# Mutating a nanobody against a bacterial tetraphosphatase

The target was the symmetrical bis(5'-nucleosyl)-tetraphosphatase of Bacillaceae, or possibly one domain of it. Its binding site was a mostly helical surface where hydrophobic side chains lay among glutamates.

Target sequence: MYSLKQAEAFVAPKLTEARMTHTLGVVETAVELAERYSEDKDKTAFAAMLHDCAKCIPPDEQKQYMLDHNIGHDLLHFHHNTWHAVVGADLVRTQFAIEDDRVLYAIRYHTTGRQGMTTLEKIIFLADYIEPNRKFDGVDDVRDLAEKSLDAAIIKAMANTITMLVNTHQTVVPDTFFAYNDVLFQRKSKV

Starting nanobody: QVQLVESGGGLVQPGGSLRLSCVASGFTFTDSITNWFRQAPGKEREFVAGVRHIGGFAYYADSVKGRFTVSRDDAKNTVYLQMNSLKPEDTGVYYCKRFYFESLLILWGQGTQVTVSS

This is the structural model for those sequences.
């Protein structure tokens, strides 16, 4: 069983108050989405509580961790904001002796997405995007879609993210394009 | 069986005050978060303020900081939203939402109308 209390005990000393407030908002939102889209609420709450566990680690230390453990090489040349998902997933694997790839992938890919996302991965990605404390242009459109269709909400969120990165001349991790295309293809094939 | 009920809404002039209550029936207090949302006609529901019952951390949308205060009465299983210096843009239906960490239960109230008009 995935213990939310144990997850909180692990993550709380690692996060600032602001990051913890965000994390609790993500837990609440992810559980609501799990209920709506018939996903395991215990796994969902657990992954959500832990998704940012490496976020407050300095970027240089995150990079060193990735090098020392031979993980995340695909992201080392991209913005450091993508690194904490890699480090965090590995910390969770070790701390909780997790063998369930679904939980670990939900943490690992919560910033970029990936081709072939499970429902759990989509929920954590989306909850991180729409939790109640998020305030940015376009977030309410994604929240509205999240009540109607998980895939439609994901497509909109990724489109917004890709557009923002392009418009601000920032790199786009290839996995984000693959995830966007994959979800879009799946939705079109259902027509 | 378990319900959240909001009360305390009404009509008030700009600059006035109201105190909303969110009462949970059928539960004693456990580790939970209570969030207040509001929705104006034709607009999307928006976050207003929230509190975690254990620890008492309160947090607010920028639009209400300094004017609204969240508080709780654990003995009455009630969360309050004190709204001061009300503006016409605060008009809407106010909802409370509660999330329980142990049970993963999510509850919504039915809402209470707040109207700020001269």
């Amino acid at each position: 069983m995935y213990s939310l209390k144990q997850a909180e005990a692990f993550v709380a000393p690692k996060l600032t108050e602001a990051r913890m407030t965000h994390t609790l908002g993500v837990v609440e939102t992810a559980v609501e989405l799990a209920e709506r889209y018939s996903e395991d609420k215990d796994k969902t709450a657990f992954a959500a509580m832990l998704h940012d566990c490496a976020k407050c680690i300095p970027p240089d230390e995150q990079k060193q961790y990735m090098l020392d453990h031979n993980i995340g090489h695909d992201l080392l040349h991209f913005h450091h904001n993508t690194w904490h998902a890699v480090v965090g997933a590995d910390l969770v694997r070790t701390q909780f002796a997790i063998e369930d790839d679904r939980v670990l992938y939900a943490i690992r890919y919560h910033t970029t997405g990936r081709q072939g996302m499970t429902t759990l991965e989509k929920i954590i990605f989306l909850a991180d995007y729409i939790e109640p404390n998020r305030k940015f242009d376009g977030v309410d459109d994604v929240r509205d879609l999240a009540e109607k269709s998980l895939d439609a909400a994901i497509i909109k969120a990724m489109a917004n993210t890709i557009t923002m990165l392009v418009n601000t001349h920032q790199t786009v991790v290839p996995d984000t394009f693959f995830a966007y295309n994959d979800v879009l293809f799946q939705r079109k094939s259902k027509v | 069986q378990v319900q959240l009920v909001e009360s305390g809404g009404g009509l008030v002039q700009p600059g006035g005050s109201l105190r909303l209550s969110c009462v949970a029936s059928g539960f004693t207090f456990t580790d939970s978060i209570t969030n207040w949302f509001r929705q104006a006609p034709g607009k999307e529901r928006e976050f207003v303020a929230g509190v975690r019952h254990i620890g008492g951390f309160a947090y607010y949308a920028d639009s209400v900081k300094g004017r609204f205060t969240v508080s709780r009465d654990d003995a009455k299983n009630t969360v309050y939203l004190q709204m001061n210096s009300l503006k016409p843009e605060d008009t809407g239906v106010y909802y409370c939402k509660r999330f329980y960490f142990e049970s993963l239960l999510i509850l919504w109230g039915q809402g209470t109308q707040v109207t700020v008009s001269s």

Residues are numbered sequentially along each chain, without an antibody numbering scheme. Every structure and binding outcome here came from computation, and none was measured.

The nanobody's CDR3 initially laid F99, F101, L104 and I106 across a patch including target L4, L24, V27 and V31, while its K97 paired with target E28 and E32. Each trial mutated the best design so far, called the reference, beginning with this one.

## Trial 1: K97→D/F99→I/F101→I

The predicted consequence of K97→D/F99→I/F101→I was greatly weakened binding. In the reference, K97 formed salt bridges with target E28 and E32, F99 covered target V27, E28 and V31, and F101 met target L4 and L24. The variant could not be placed reliably. Aspartate probably repelled the glutamates, but that effect could not be separated from the loss of both rings.

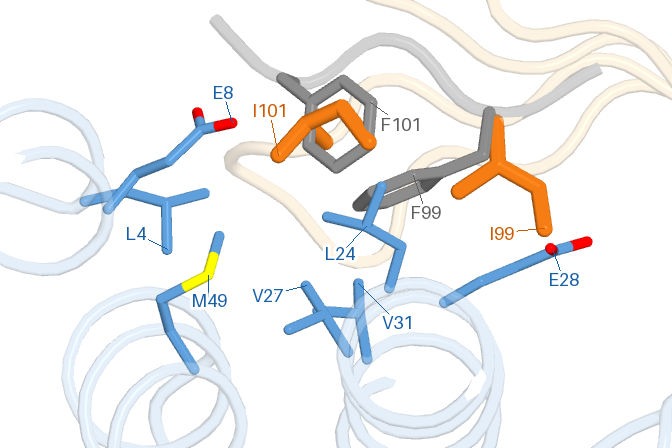
F99→I/F101→I, with the variant laid onto the reference pose, showing old side chains in gray, new ones in orange and target residues including L4, L24, V27 and V31 in blue. These views use one predicted model apiece and draw its polar contacts as dashes; only those that persist from model to model count as bonds in the text.

## Trial 2: Y59→N/F99→I/L104→M

Y59→N/F99→I/L104→M made predicted binding much weaker. Binder Y59 had rested on target T21, while binder L104 had fitted among target V31, K41, D42 and A45, with a backbone hydrogen bond to that lysine. No dependable pose emerged. Reshaping these contacts along with those of binder F99 may have disturbed too much packing at once.

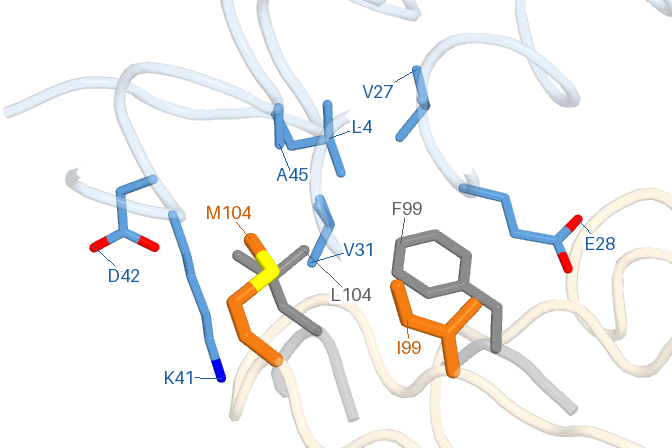
L104→M and F99→I beside target V27, E28, V31, K41, D42 and A45.

## Trial 3: F57→I/Y59→Q/I106→M

The F57→I/Y59→Q/I106→M substitution was roughly neutral for predicted affinity and was not kept. Binder I57 and Q59 retained the contacts with target E17 and T21, respectively. M106 still touched target E32 but exchanged target V31 for E28. Elsewhere, binder Y60 and D62 gained polar bonds to target K135, while binder F37 left target P132, so gains may have offset losses.

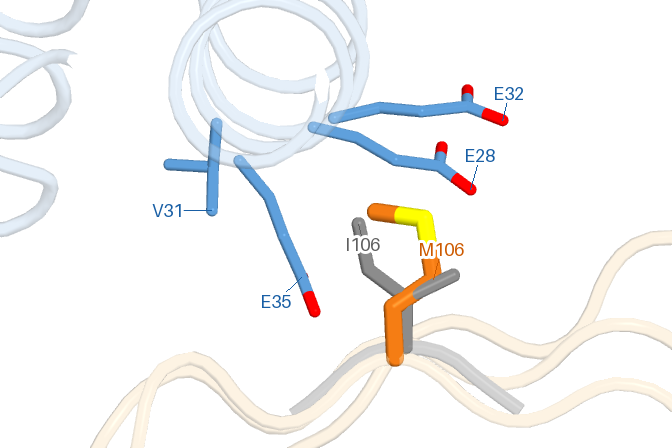
I106→M beside target E28, V31, E32 and E35.

## Trial 4: F99→Y/F101→Y/L104→F

The computed result of F99→Y/F101→Y/L104→F was far weaker binding. The mutations added hydroxyls to rings that had faced target L4, L24, V27 and V31, and enlarged the side chain beside target A45. Buried polar groups or crowding could have been responsible, but there was no trustworthy pose in which to check either.

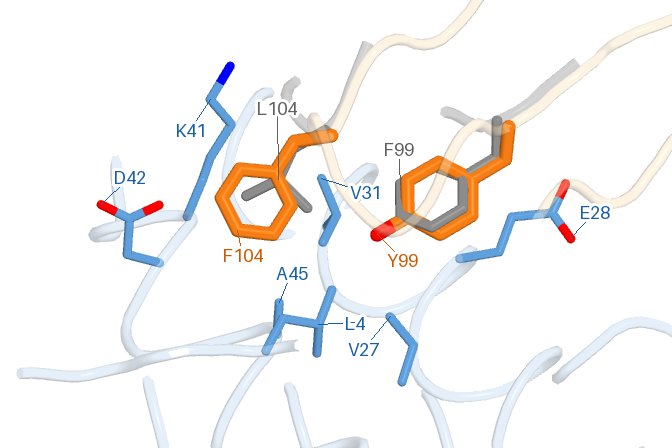
L104→F and F99→Y with target V27, E28, V31, K41 and A45.

## Trial 5: F99→N

F99→N alone made modelled binding much weaker. The phenyl ring had spanned target V27, E28 and V31, and without it no convincing complex formed. Asparagine is short and polar, so it presumably covered the valines poorly and paid a price for shedding water.

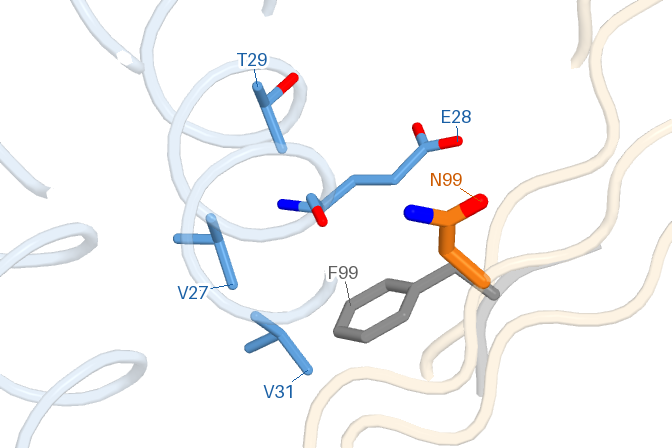
F99→N laid onto the reference pose, near target V27, E28, T29 and V31.

## Trial 6: F99→Q

The F99→Q substitution sharply reduced predicted affinity. Glutamine offered more reach than asparagine toward target V27, E28 and V31, yet the binder's placement was again uncertain. Together, the two amides suggested that this position needed a nonpolar side chain.

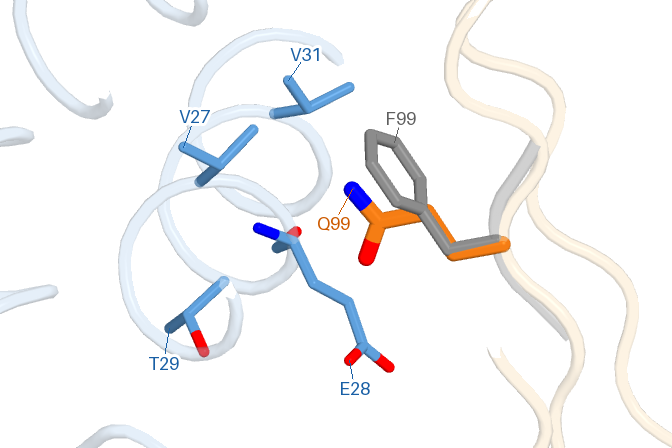
F99→Q superimposed on the reference pose, with target V27, E28, T29 and V31.

## Trial 7: Y59→M

The expected consequence of Y59→M was essentially preserved binding, and the reference stood. Methionine lay against target T21 as tyrosine had. This CDR2 contact apparently did not require an aromatic ring or a hydroxyl.

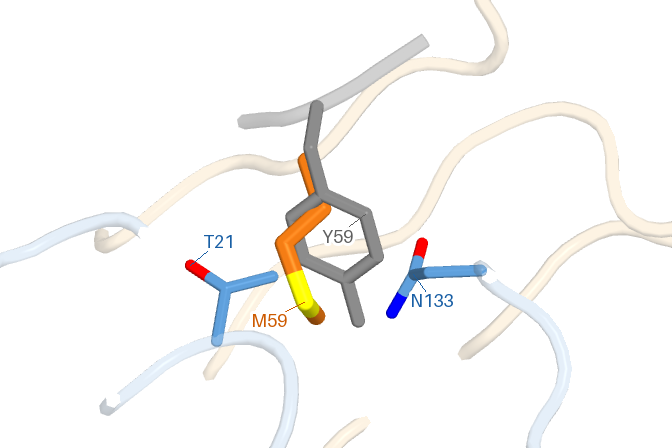
Y59→M near target T21 and N133.

## Trial 8: Y59→H

Y59→H made predicted binding stronger, and the variant became the reference. Histidine presented a smaller, more polar ring to target T21, the same residue that tyrosine had touched. The contacts therefore did not explain the gain.

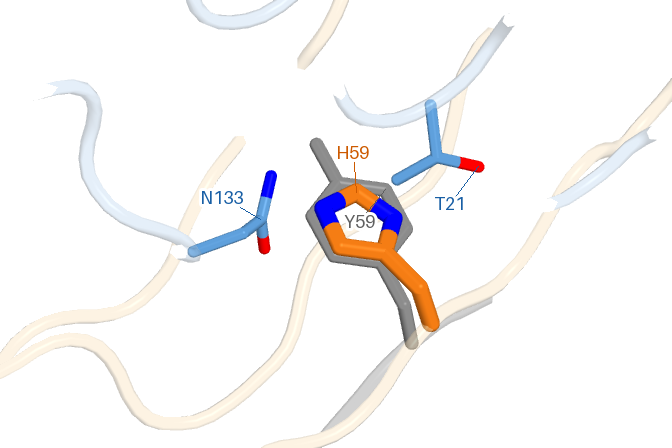
Y59→H near target T21 and N133.

## Trial 9: F101→W

The F101→W substitution greatly reduced computed affinity. In the H59 reference, F101 leaned on target L24, and tryptophan extended this contact to target V27. However, framework residues F37 and E44 lost their hold on target P132 and D140. The larger ring may have shifted the binder, trading distant contacts for a local one.

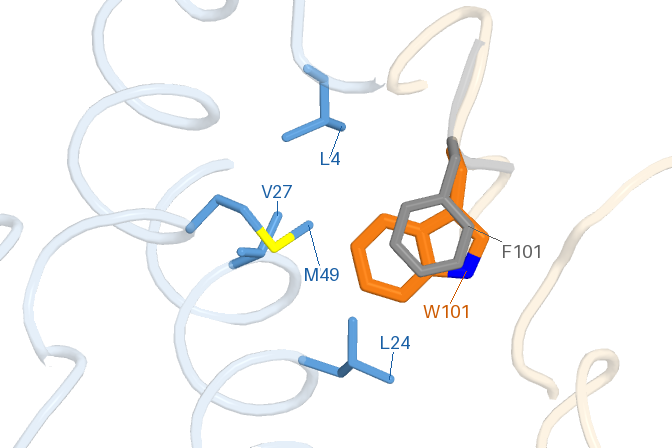
F101→W among target L4, L24, V27 and M49.

## Trial 10: H59→Y/F101→W/I106→L

The predicted effect of H59→Y/F101→W/I106→L was severely weakened binding. The replaced residues had touched target T21, target L24, and target V31 and E32, respectively. No credible pose was found for the variant, leaving each mutation's share of the loss unknown.

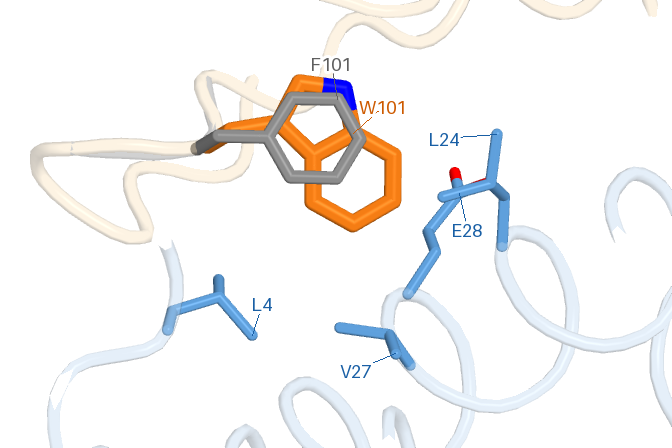
F101→W with target L4, L24, V27 and E28.

## Trial 11: F57→L/F99→I/I106→F

F57→L/F99→I/I106→F made modelled binding far weaker. The nanobody adopted a different pose, with F106 occupying the patch of target V27, E28 and V31 formerly held by binder F99. I99 moved to target L24, and L57 lost the contact with target E17. The new ring seemed to replace the old one at the cost of displacing the binder.

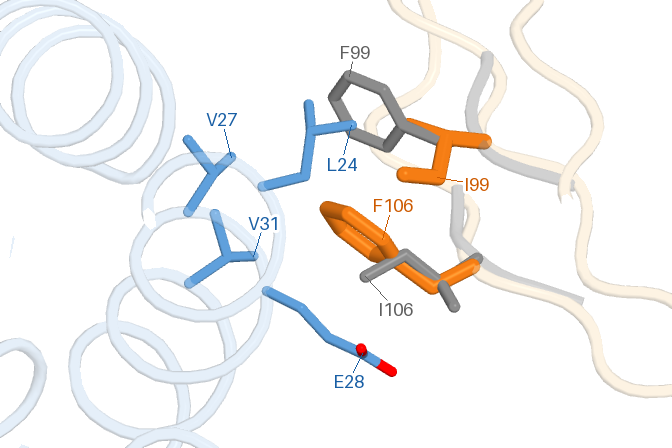
I106→F and F99→I, with the old binder laid onto the new pose, beside target L24, V27, E28 and V31.

## Trial 12: G55→T/H59→Y/F101→W

The G55→T/H59→Y/F101→W substitution enhanced predicted affinity, and all three mutations entered the reference. Where F101 had met only target L24, W101 nestled among target L4, E8, L24 and M49 and hydrogen-bonded to that glutamate, as an indole can and a phenyl ring cannot. The restored Y59 touched target L24 as well as T21. Binder E46, F47 and F57 gained contacts with target K135, N133 and M20, respectively, although binder L104 left target V31.

Tryptophan sat differently than in trial 9, so its value probably depended on context. T55 made no lasting target contact but may have altered the shape of CDR2. Its role was not isolated, because trial 10 also differed at position 106.

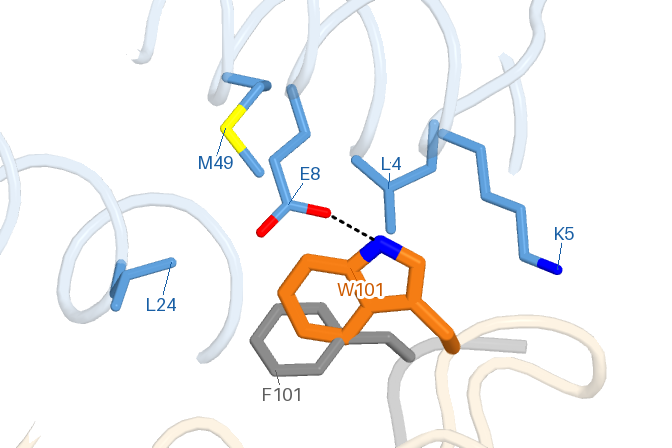
F101→W among target L4, K5, E8, L24 and M49.

## Trial 13: I33→Y/W101→L/E102→W

The computed consequence of I33→Y/W101→L/E102→W was weakened binding. L101 kept the hydrophobic partners of W101 but lost target E8. Y33, still against target L24, added hydrogen bonds to its backbone and to target E28. W102 reached target L4, K5 and E8 from a previously unengaged position. Meanwhile, binder N35 lost its hydrogen bond to target E28, and binder E46 its salt bridge to target K135. The new interactions apparently did not repay those displaced.

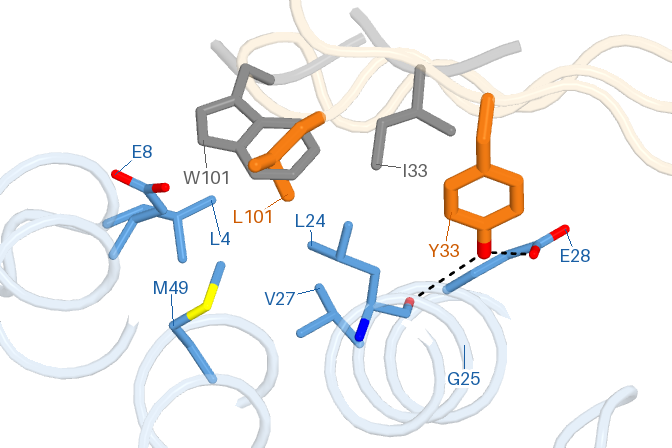
W101→L and I33→Y with target L4, E8, L24, E28 and M49.

## Trial 14: I33→V/F99→L/S103→N

I33→V/F99→L/S103→N made predicted binding stronger, giving a new reference. V33 only grazed target L24, where isoleucine had packed. L99 retained target E28 but gave up target L4, V27 and V31, and N103, like serine, merely brushed target K41. The gains lay elsewhere: binder D31 formed a salt bridge with target K5, and binder L104 recovered target V31 and its backbone hydrogen bond to target K41. Smaller nonpolar side chains may have let neighbouring residues settle closer, though none of these mutations was tested alone.

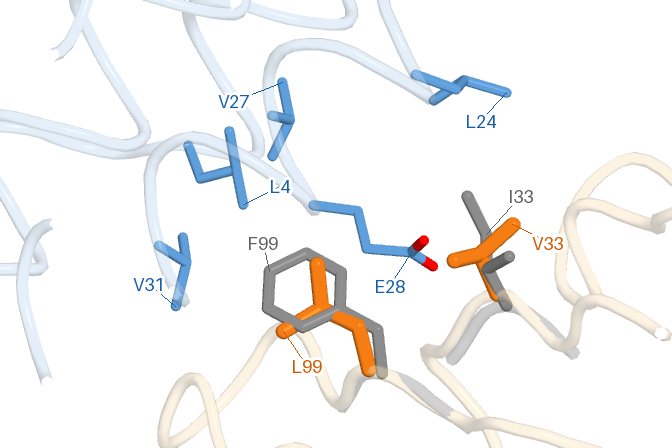
F99→L and I33→V beside target L4, L24, V27, E28 and V31.

## Trial 15: F57→P/Y59→V/I106→L

The F57→P/Y59→V/I106→L substitution greatly reduced expected affinity. The two CDR2 rings had covered target E17, M20, T21 and L24, whereas proline and valine scarcely reached target E17 and T21. L106 kept target E32 but lost target V31. Thinner packing in both regions was a plausible cause, and proline may also have distorted the backbone.

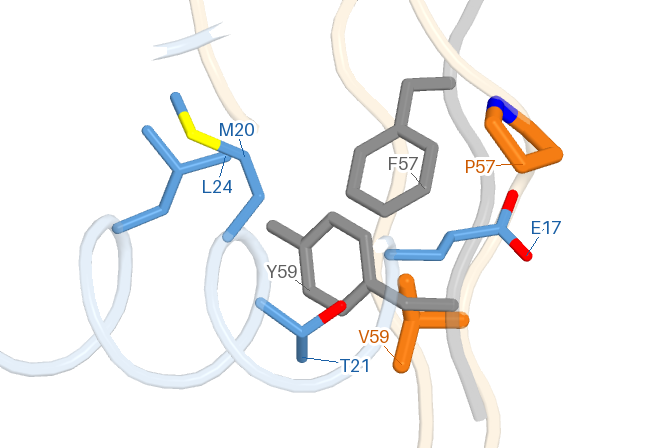
F57→P and Y59→V facing target E17, M20, T21 and L24.

## The resulting design

The best design came from trial 14 and carried I33→V/G55→T/F99→L/F101→W/S103→N relative to the start. Its interface was modelled with confidence, and its predicted binding was far stronger than that of the starting nanobody.

Final sequence: QVQLVESGGGLVQPGGSLRLSCVASGFTFTDSVTNWFRQAPGKEREFVAGVRHITGFAYYADSVKGRFTVSRDDAKNTVYLQMNSLKPEDTGVYYCKRLYWENLLILWGQGTQVTVSS

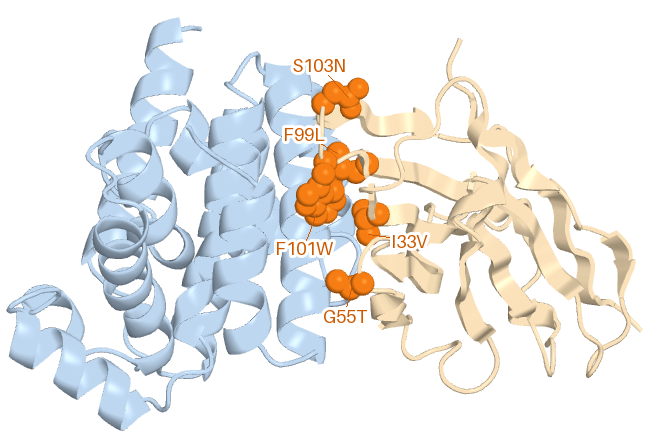
The whole final complex, with the target in pale blue, the binder in pale orange and side chains that differ from the start as orange spheres.

## What this target asked of a binder

The predictions favored a largely hydrophobic CDR3. Position 99 suited phenylalanine or leucine, while L104 and I106 covered the surface around target V31. Tryptophan suited position 101 in designs where it reached target L4, L24 and M49 and bonded to target E8. In CDR2, F57 and Y59 covered the helix around target T21, although position 59 also accepted histidine or methionine.

Complementary polar groups surrounded this packing. Binder K97 paired with target E28 and E32, binder N35 with target E28, and binder R52 with target E8, while the acidic binder residues D31 and E46 met target K5 and K135.

The predictions most clearly disfavored polar amides at position 99. Charge reversal at 97, isoleucine or tyrosine at 99, replacement of L104, and short side chains at 57 and 59 also accompanied large losses, but were tested only in combinations. Added bulk was not reliably favored, especially when established contacts were lost elsewhere.